# Reshaping a minibinder against a PPC domain

Let's begin with the surface the binder covers. It belongs to a PPC domain-containing protein from Desulfurococcales and consists mostly of strands, bordered by loops and a short piece of helix. Exposed leucines and valines sit among histidines and charged side chains, and an 83-residue minibinder lays two helices across them.

The target: MSAYAVKGVYPVRLERNSLVPDAIATAVLERGLRGGLVLAIGGLKHAELGVYDRGAGRYVVQTLDAAADETLEVAPMLGNYLVTSSGHVSVHLHVNLAWRRGSAAGHLVSGLVDPFLEVFLVEVGDVVREVFFHRDV

The starting binder: SENQAPLTAEDMAALLKNILNLIAKIEDPDIPPQEREEKVQELALFLKWVQRNYERSKGGLSQEVREVSEAVFARAEEVLRKH

Co-folded model of the target and the binder:
């Protein structure tokens, strides 16, 4: 098999105070999706980013909070979802965030949406679990 | 940060729902152990953020909203202690 077909593209608008990645996992489950790409832009008011620290030899979490008159601009959020053999929806997101005086990027541990997040779910199917088998645990 | 807007009652309702959803996933007996660990980490971080912002905002919230919020926080703390 040299390529896999896109089975559908599902736009999802996440409202203020949605918590990601969990809101994306919910959207995947509600639509009966099995595995695919996540593409998003929008805003977060709070984010916990995991960044590998070679000096410490481990991932560390960086906490970011938007100022009251700002958002952490999501530009972009990229990732994937799959459903494990046990039926669990696994969502893996990396994000690039920018605001007036800075930027940060990393693995998204947690993000709180404000004012909204514009998401496309690009469905491919169970092959995602098969290829990314390290996530099927 | 201290510069974030105070939480409204509508904000609190959504944040409490997020906490309860994380708890439900952690307590699901069928969740894979590794995923439970990830959700426990997520809850710990998110609860800390919510509690901090709640403390700055609670003077503007009704007693009913405060009582519900603190009950949910206590439930989340109990879940974290068990895991």
């Amino acid at each position: 098999m040299s390529a896999y077909a896109v089975k559908g593209v599902y736009p999802v608008r996440l409202e203020r105070n949605s918590l990601v990645p969990d809101a994306i996992a919910t959207a995947v489950l509600e639509r009966g999706l099995r595995g695919g790409l996540v593409l998003a832009i929008g805003g977060l008011k709070h984010a916990e980013l995991g960044v590998y620290d070679r000096g410490a030899g481990r991932y560390v979490v960086q906490t970011l909070d938007a100022a009251a008159d700002e958002t952490l601009e999501v530009a972009p959020m990229l990732g994937n979802y799959l459903v494990t053999s046990s039926g669990h929806v696994s969502v893996h997101l990396h994000v690039n965030l920018a605001w007036r005086r800075g930027s940060a990027a990393g693995h998204l541990v947690s993000g709180l949406v404000d004012p909204f997040l514009e998401v496309f779910l690009v469905e491919v199917g169970d092959v995602v679990r098969e290829v990314f088998f390290h996530r099927d645990v | 940060s201290e510069n974030q807007a105070p939480l409204t009652a509508e904000d609190m309702a959504a944040l409490l729902k997020n906490i309860l959803n994380l708890i439900a996933k952690i307590e699901d007996p069928d969740i894979p152990p590794q995923e439970r660990e990830e959700k426990v980490q997520e809850l710990a971080l998110f609860l800390k953020w919510v509690q901090r912002n709640y403390e700055r905002s609670k003077g503007g919230l009704s007693q009913e909203v405060r009582e519900v919020s603190e009950a949910v926080f206590a439930r989340a703390e109990e879940v974290l202690r068990k895991h």

Everything we say about structure and binding comes from prediction, and none of it has been measured. Each step mutates the current lead, meaning the best design so far, and is judged against it. Mutations always belong to the binder.

## Step 1: N21G and E42R

Binder N21, in helix 1, has no lasting contact with the target, while E42, in helix 2, sits near a like charge, target D22. Applied to this binder, N21G with E42R is predicted to be beneficial, and this becomes the current lead.

G21 stays uninvolved. R42 forms a salt bridge with target D22, while binder K25 loses its own, and the arginine also hydrogen-bonds to target S110 and the V109 backbone. Turning repulsion into attraction is the likely gain, although the two mutations are not separated.

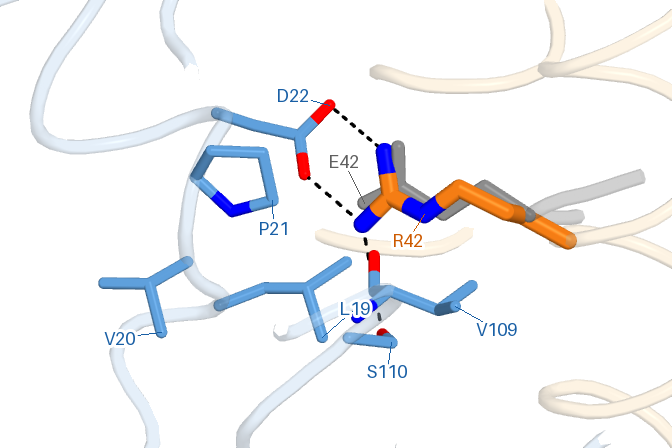
E42R beside target D22, V109 and S110, with the old side chain gray, the new one orange and target residues blue. The close-ups each come from a single predicted structure, whose polar contacts are dashed; a bond that most other predictions lack is treated as absent in the text.

## Step 2: S1E, D11A, I31V and R42H

Binder S1 is off the interface, D11 in helix 1 hydrogen-bonds to target N17, loop residue I31 grazes target H88, and R42 pairs with target D22. These mutations sharply compromise predicted affinity, so the current lead stands.

V31 engages H88 more closely, but A11 loses the bond to N17. H42 keeps the hydrogen bonds to target V109 and S110 without the salt bridge, as suits a shorter, mostly uncharged side chain. Either loss could contribute.

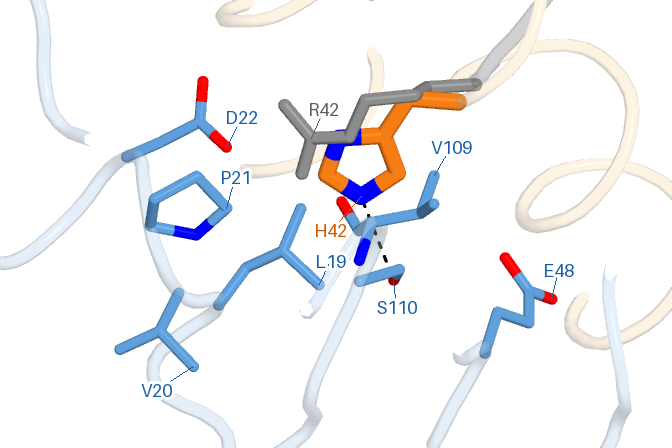
R42H with target L19, D22, V109 and S110.

## Step 3: P32Q and L45N

Binder P32, in a loop, rests against target H88, and L45, in helix 2, against target E48. Under P32Q and L45N, modelled affinity hardly moves, and we keep the current lead.

Q32 lets go of the target, while N45 adds a hydrogen bond to E48. Gains and losses may cancel, or may simply be small.

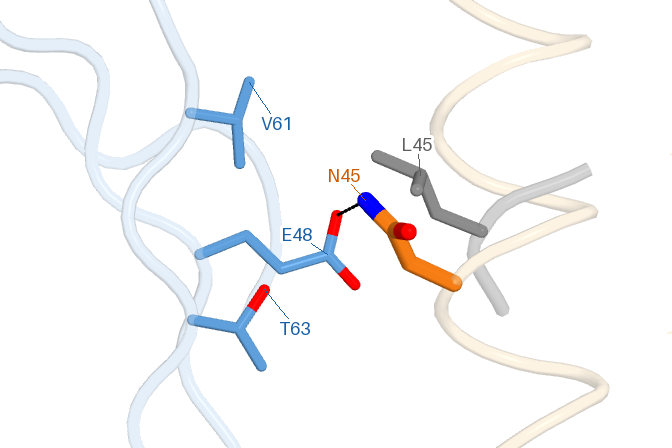
L45N with target E48, V61 and T63.

## Step 4: A5V, L22V, Q34M and R52H

Binder L22, in helix 1, lies against target L19. A5 and R52 only brush target A68 and D65, respectively, and Q34 makes no regular contact. This set is predicted to be strongly detrimental to binding and is dropped.

V5 settles onto A68, but V22 scarcely reaches L19, and neither M34 nor H52 holds the target. Valine is shorter than leucine and less suited to a helix, making L22V a plausible, unproven culprit.

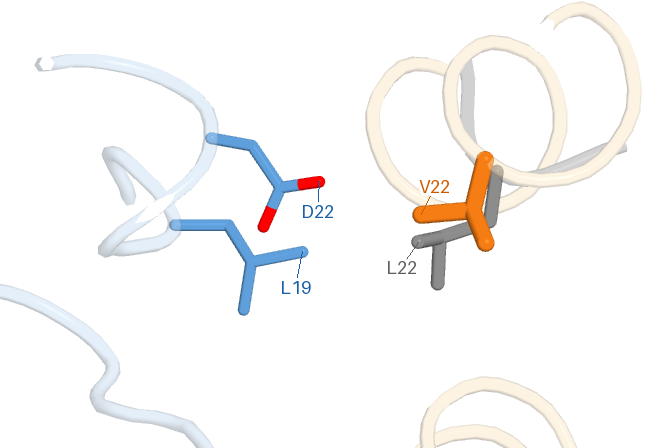
L22V with target L19 and D22.

## Step 5: A5P, L22R, I31V and F46L

Binder L22 covers target L19, and F46, in helix 2, covers target L19 and L112. A5 and I31 lightly touch target A68 and H88. Together, these mutations cut expected affinity heavily, and none is kept.

P5 contacts A68, V31 changes little, and L46 loses L112. R22 bonds to target D22 and S110, while binder R42 loses those same bonds. The arginines may be competing for partners, though other changes cloud the picture.

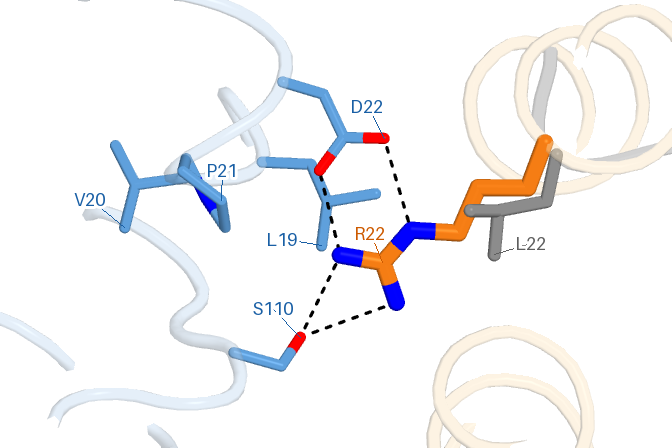
L22R with target L19, D22 and S110.

## Step 6: L15K and F46H

Binder L15, in helix 1, leans on target L112, and F46 spans target L19 and L112. Under L15K and F46H, predicted affinity moves steeply downward, and the pair is discarded.

The binder can no longer be placed reliably, so we have no new contacts to read. Putting charged and polar groups over a hydrophobic patch probably undermines the interface.

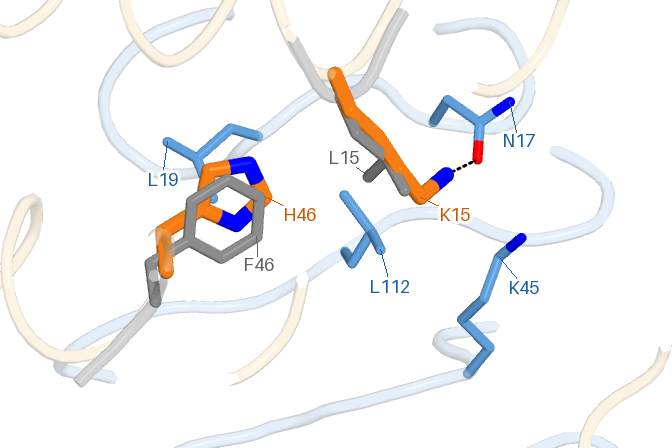
F46H and L15K with target N17, L19, K45 and L112.

## Step 7: I31Y

Binder I31 just skims target H88. Applied alone, I31Y is predicted to be neutral for binding, and the current lead stays.

The tyrosine does make fuller contact with H88. Apparently that extra contact at the edge of the site is worth little by itself.

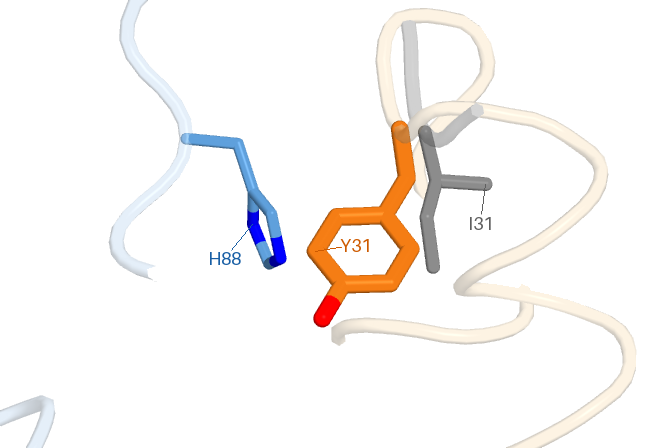
I31Y with target H88.

## Step 8: E35M

Binder E35, in helix 2, makes only glancing contact with target H88 in the current lead. The E35M mutation boosts predicted affinity, and we carry it forward.

M35 nestles against target H88 and V137, although binder D30 loses a backbone hydrogen bond to H88. A flexible, nonpolar side chain probably suits this ring and valine better than a carboxylate, which prefers water.

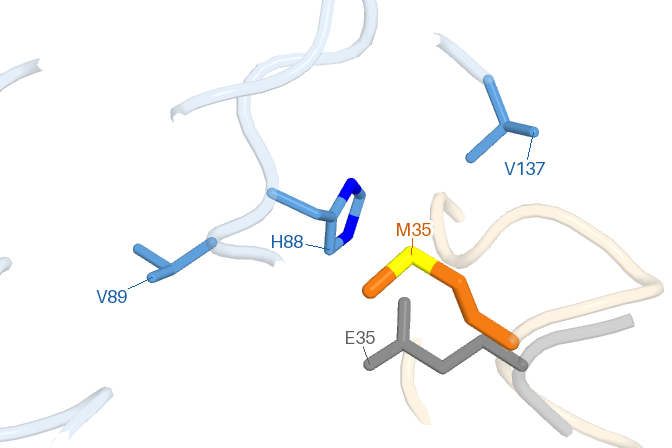
E35M with target H88, V89 and V137.

## Step 9: P6L, I31Y, F46L and N53Q

Binder P6 and N53 have no persistent target contacts, I31 grazes target H88, and F46 covers target L19 and L112. Under these mutations, computed affinity moves upward, and all four enter the current lead.

Y31 lies against H88, L46 reaches both leucines, and L6 and Q53 remain uninvolved. Binder M35, Q41 and R42 pick up target S90, V109 and L19, respectively, while R42 gives up its S110 hydrogen bond and side-chain packing with V109. The binder may be seating itself better, but no single mutation earns the credit. F46L, present in the poorly scoring step 5, is evidently acceptable in this company.

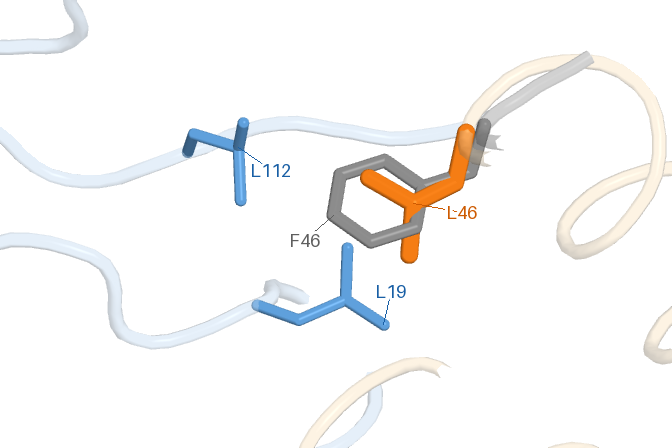
F46L with target L19 and L112.

## Step 10: L15Q

Binder L15 now touches target N17 and L112. Applied to this binder, L15Q is predicted to be neutral, and is not adopted.

Q15 maintains contact with L112 and hydrogen-bonds to N17, while binder D11 gains a salt bridge with target R16. These polar contacts may repay the loss of hydrophobic character.

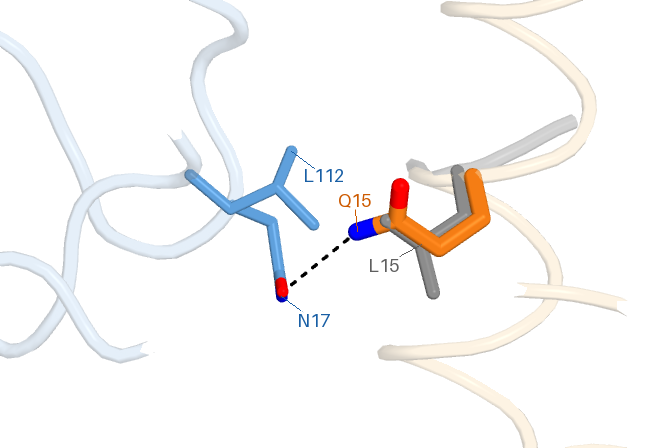
L15Q with target N17 and L112.

## Step 11: L7R, Y31G, E38D and Q41R

Binder L7, in the opening loop, brushes target K45, and Y31 rests on target H88. In helix 2, E38 has no fixed partner and Q41 meets target V109. These mutations compromise expected affinity, so we leave them behind.

R7 lands near the like charge of target R16, and the opening loop loses contacts with target D65 and A68. G31 retains little contact with H88, and neither D38 nor R41 engages the target. Repulsion and lost packing could both matter.

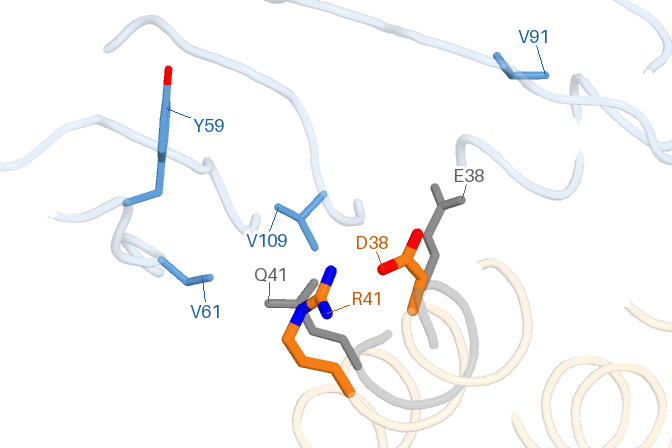
Q41R and E38D with target Y59, V61, V91 and V109.

## Step 12: L15R

We return to binder L15, against target N17 and L112. Under L15R, predicted affinity moves far downward, and leucine stays.

R15 loses both contacts and sits close to the positive charge of target K45. Since glutamine is tolerated, the trouble is probably charge or length more than polarity. That also fits step 6, where lysine occupies this position.

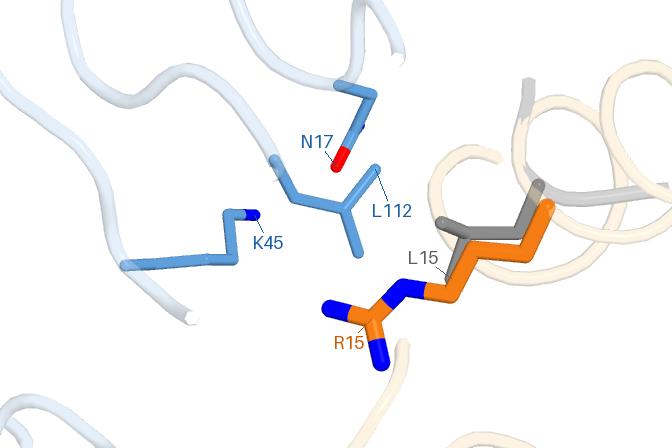
L15R with target N17, K45 and L112.

## Step 13: R42L

Binder R42 stretches along target L19, P21 and S110, pairs with D22 and hydrogen-bonds to the V109 backbone. R42L is predicted to be detrimental to binding, so arginine remains.

L42 still touches L19 and S110 but can make neither polar bond. Binder K25 regains its salt bridge to D22, apparently without making up the difference. This single mutation suggests that arginine offers more than relief from the original repulsion.

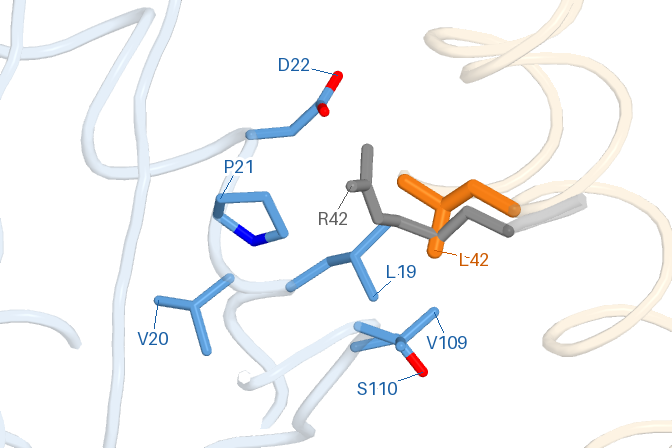
R42L with target L19, D22, V109 and S110.

## Step 14: D30H, Q34M, E38V and R42V

Binder D30 and Q34 skim target H88 and V137, respectively, E38 has no regular partner, and R42 bonds to target D22 and V109. The combination lowers modelled affinity and is set aside.

The first three positions change little at the interface. V42 touches target V109 and S110 but lacks the salt bridge and hydrogen bond. As with leucine, their loss is the likeliest explanation.

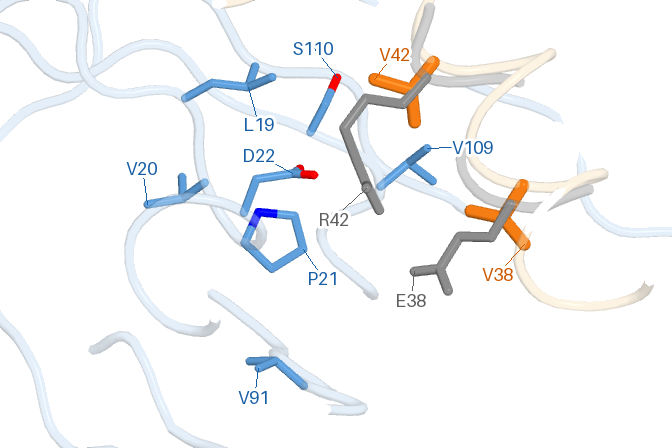
R42V and E38V with target L19, D22, V109 and S110.

## Step 15: L22R and L45F

Binder L22 lies on target L19, and L45 on target E48. Under L22R and L45F, expected affinity moves downward, leaving the current lead in place.

R22 again bonds to target D22 and S110, and F45 extends to target V61. Meanwhile, binder M35, Q41 and R42 lose the contacts they gained in step 9. A second arginine may crowd this region, but phenylalanine could share the blame.

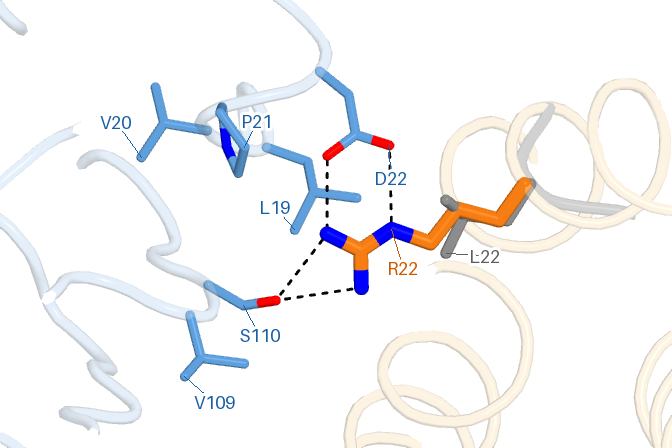
L22R with target L19, D22, V109 and S110.

## Step 16: N3H

Binder N3, in the opening loop, makes a backbone-to-backbone hydrogen bond with target A68. N3H is predicted to be neutral for binding and is not retained.

H3 makes the same bond. Because the main chain does the work, the side chain probably matters little.

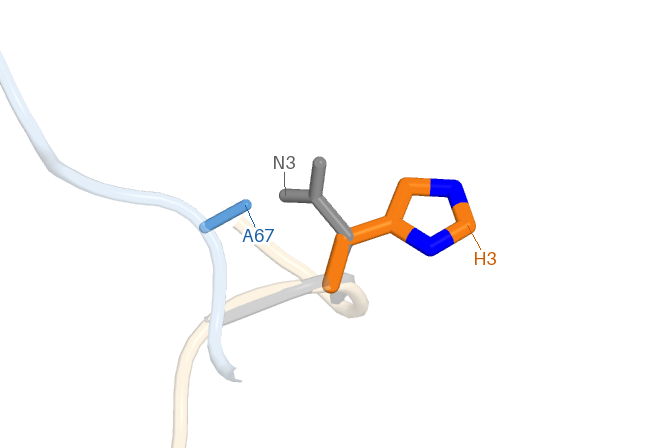
N3H with target A67.

## Step 17: Y31T and L45V

Binder Y31 contacts target H88, and L45 contacts target E48. The two mutations compromise predicted affinity, and neither is kept.

V45 still meets E48, but T31 disengages. Binder P32 and M35 lose target V137, and M35 also loses S90. Tyrosine may help position its neighbors in this lead, though valine's poorer fit to a helix could also contribute.

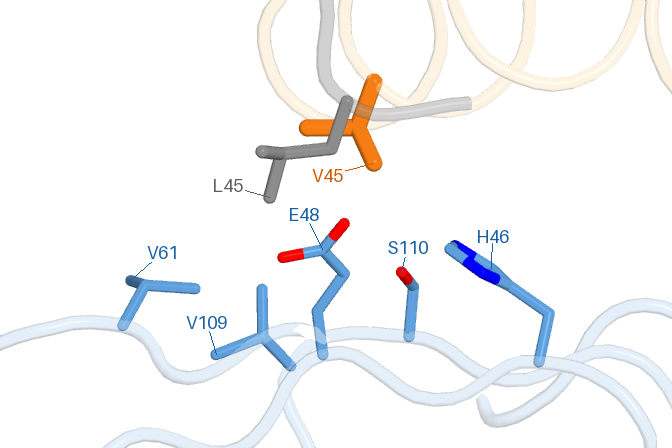
L45V with target H46, E48 and V61.

## Step 18: M35L

Binder M35 sits against target H88, S90 and V137. Under M35L, computed affinity is essentially unchanged, and methionine stays.

L35 keeps H88 and V137 but not S90. This suggests that nonpolar contact with the first two matters more than methionine's extra reach.

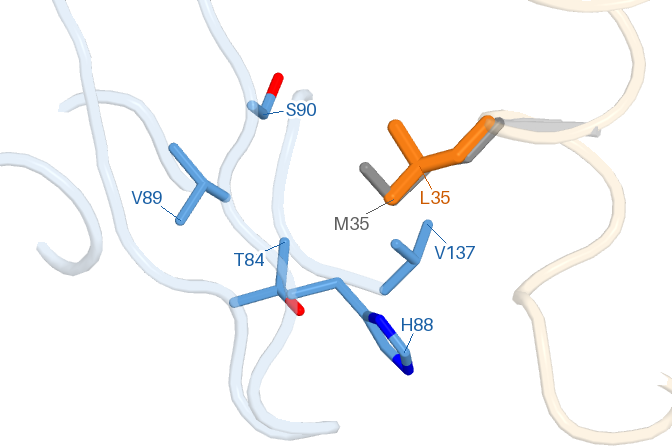
M35L with target H88, S90 and V137.

## What this target wants

The best design comes from step 9 and carries P6L, N21G, I31Y, E35M, E42R, F46L and N53Q. It is predicted to bind far better than the start, with a confidently modelled interface.

Its sequence: SENQALLTAEDMAALLKNILGLIAKIEDPDYPPQMREEKVQRLALLLKWVQRQYERSKGGLSQEVREVSEAVFARAEEVLRKH

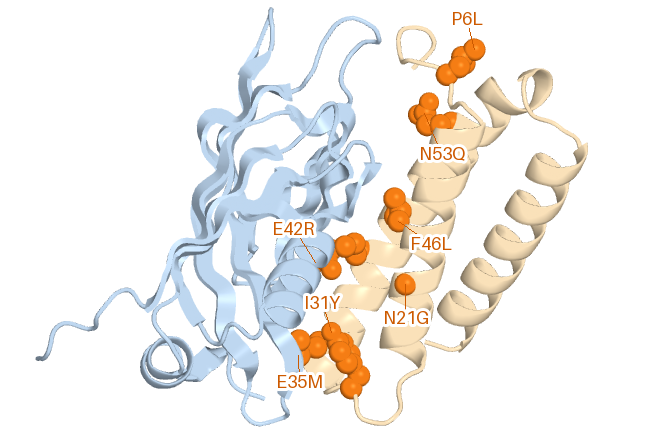
The final complex, with the target pale blue, the binder pale orange and side chains that differ from the start as orange spheres.

The predictions favor hydrophobic cover for target L19 and L112, supplied by binder L15, L22 and L46, with glutamine acceptable at 15. They favor arginine at binder position 42, reaching target D22 and the V109 backbone, and methionine or leucine at 35, against target H88 and V137. Tyrosine at 31 may support that edge, although it is neutral when introduced alone.

Binder W49 also lies on target L112 and hydrogen-bonds to target H46 and D65, while binder K39 and R52 pair with target D22 and D65, respectively. None is tested alone, so their worth is uncertain.

The clearest things to avoid, according to the predictions, are arginine at binder position 15, near target K45, and giving up the arginine at 42. Combined mutations also caution against acid at 42, valine or arginine at 22, histidine at 46, small residues at 31 and positive charge near target R16.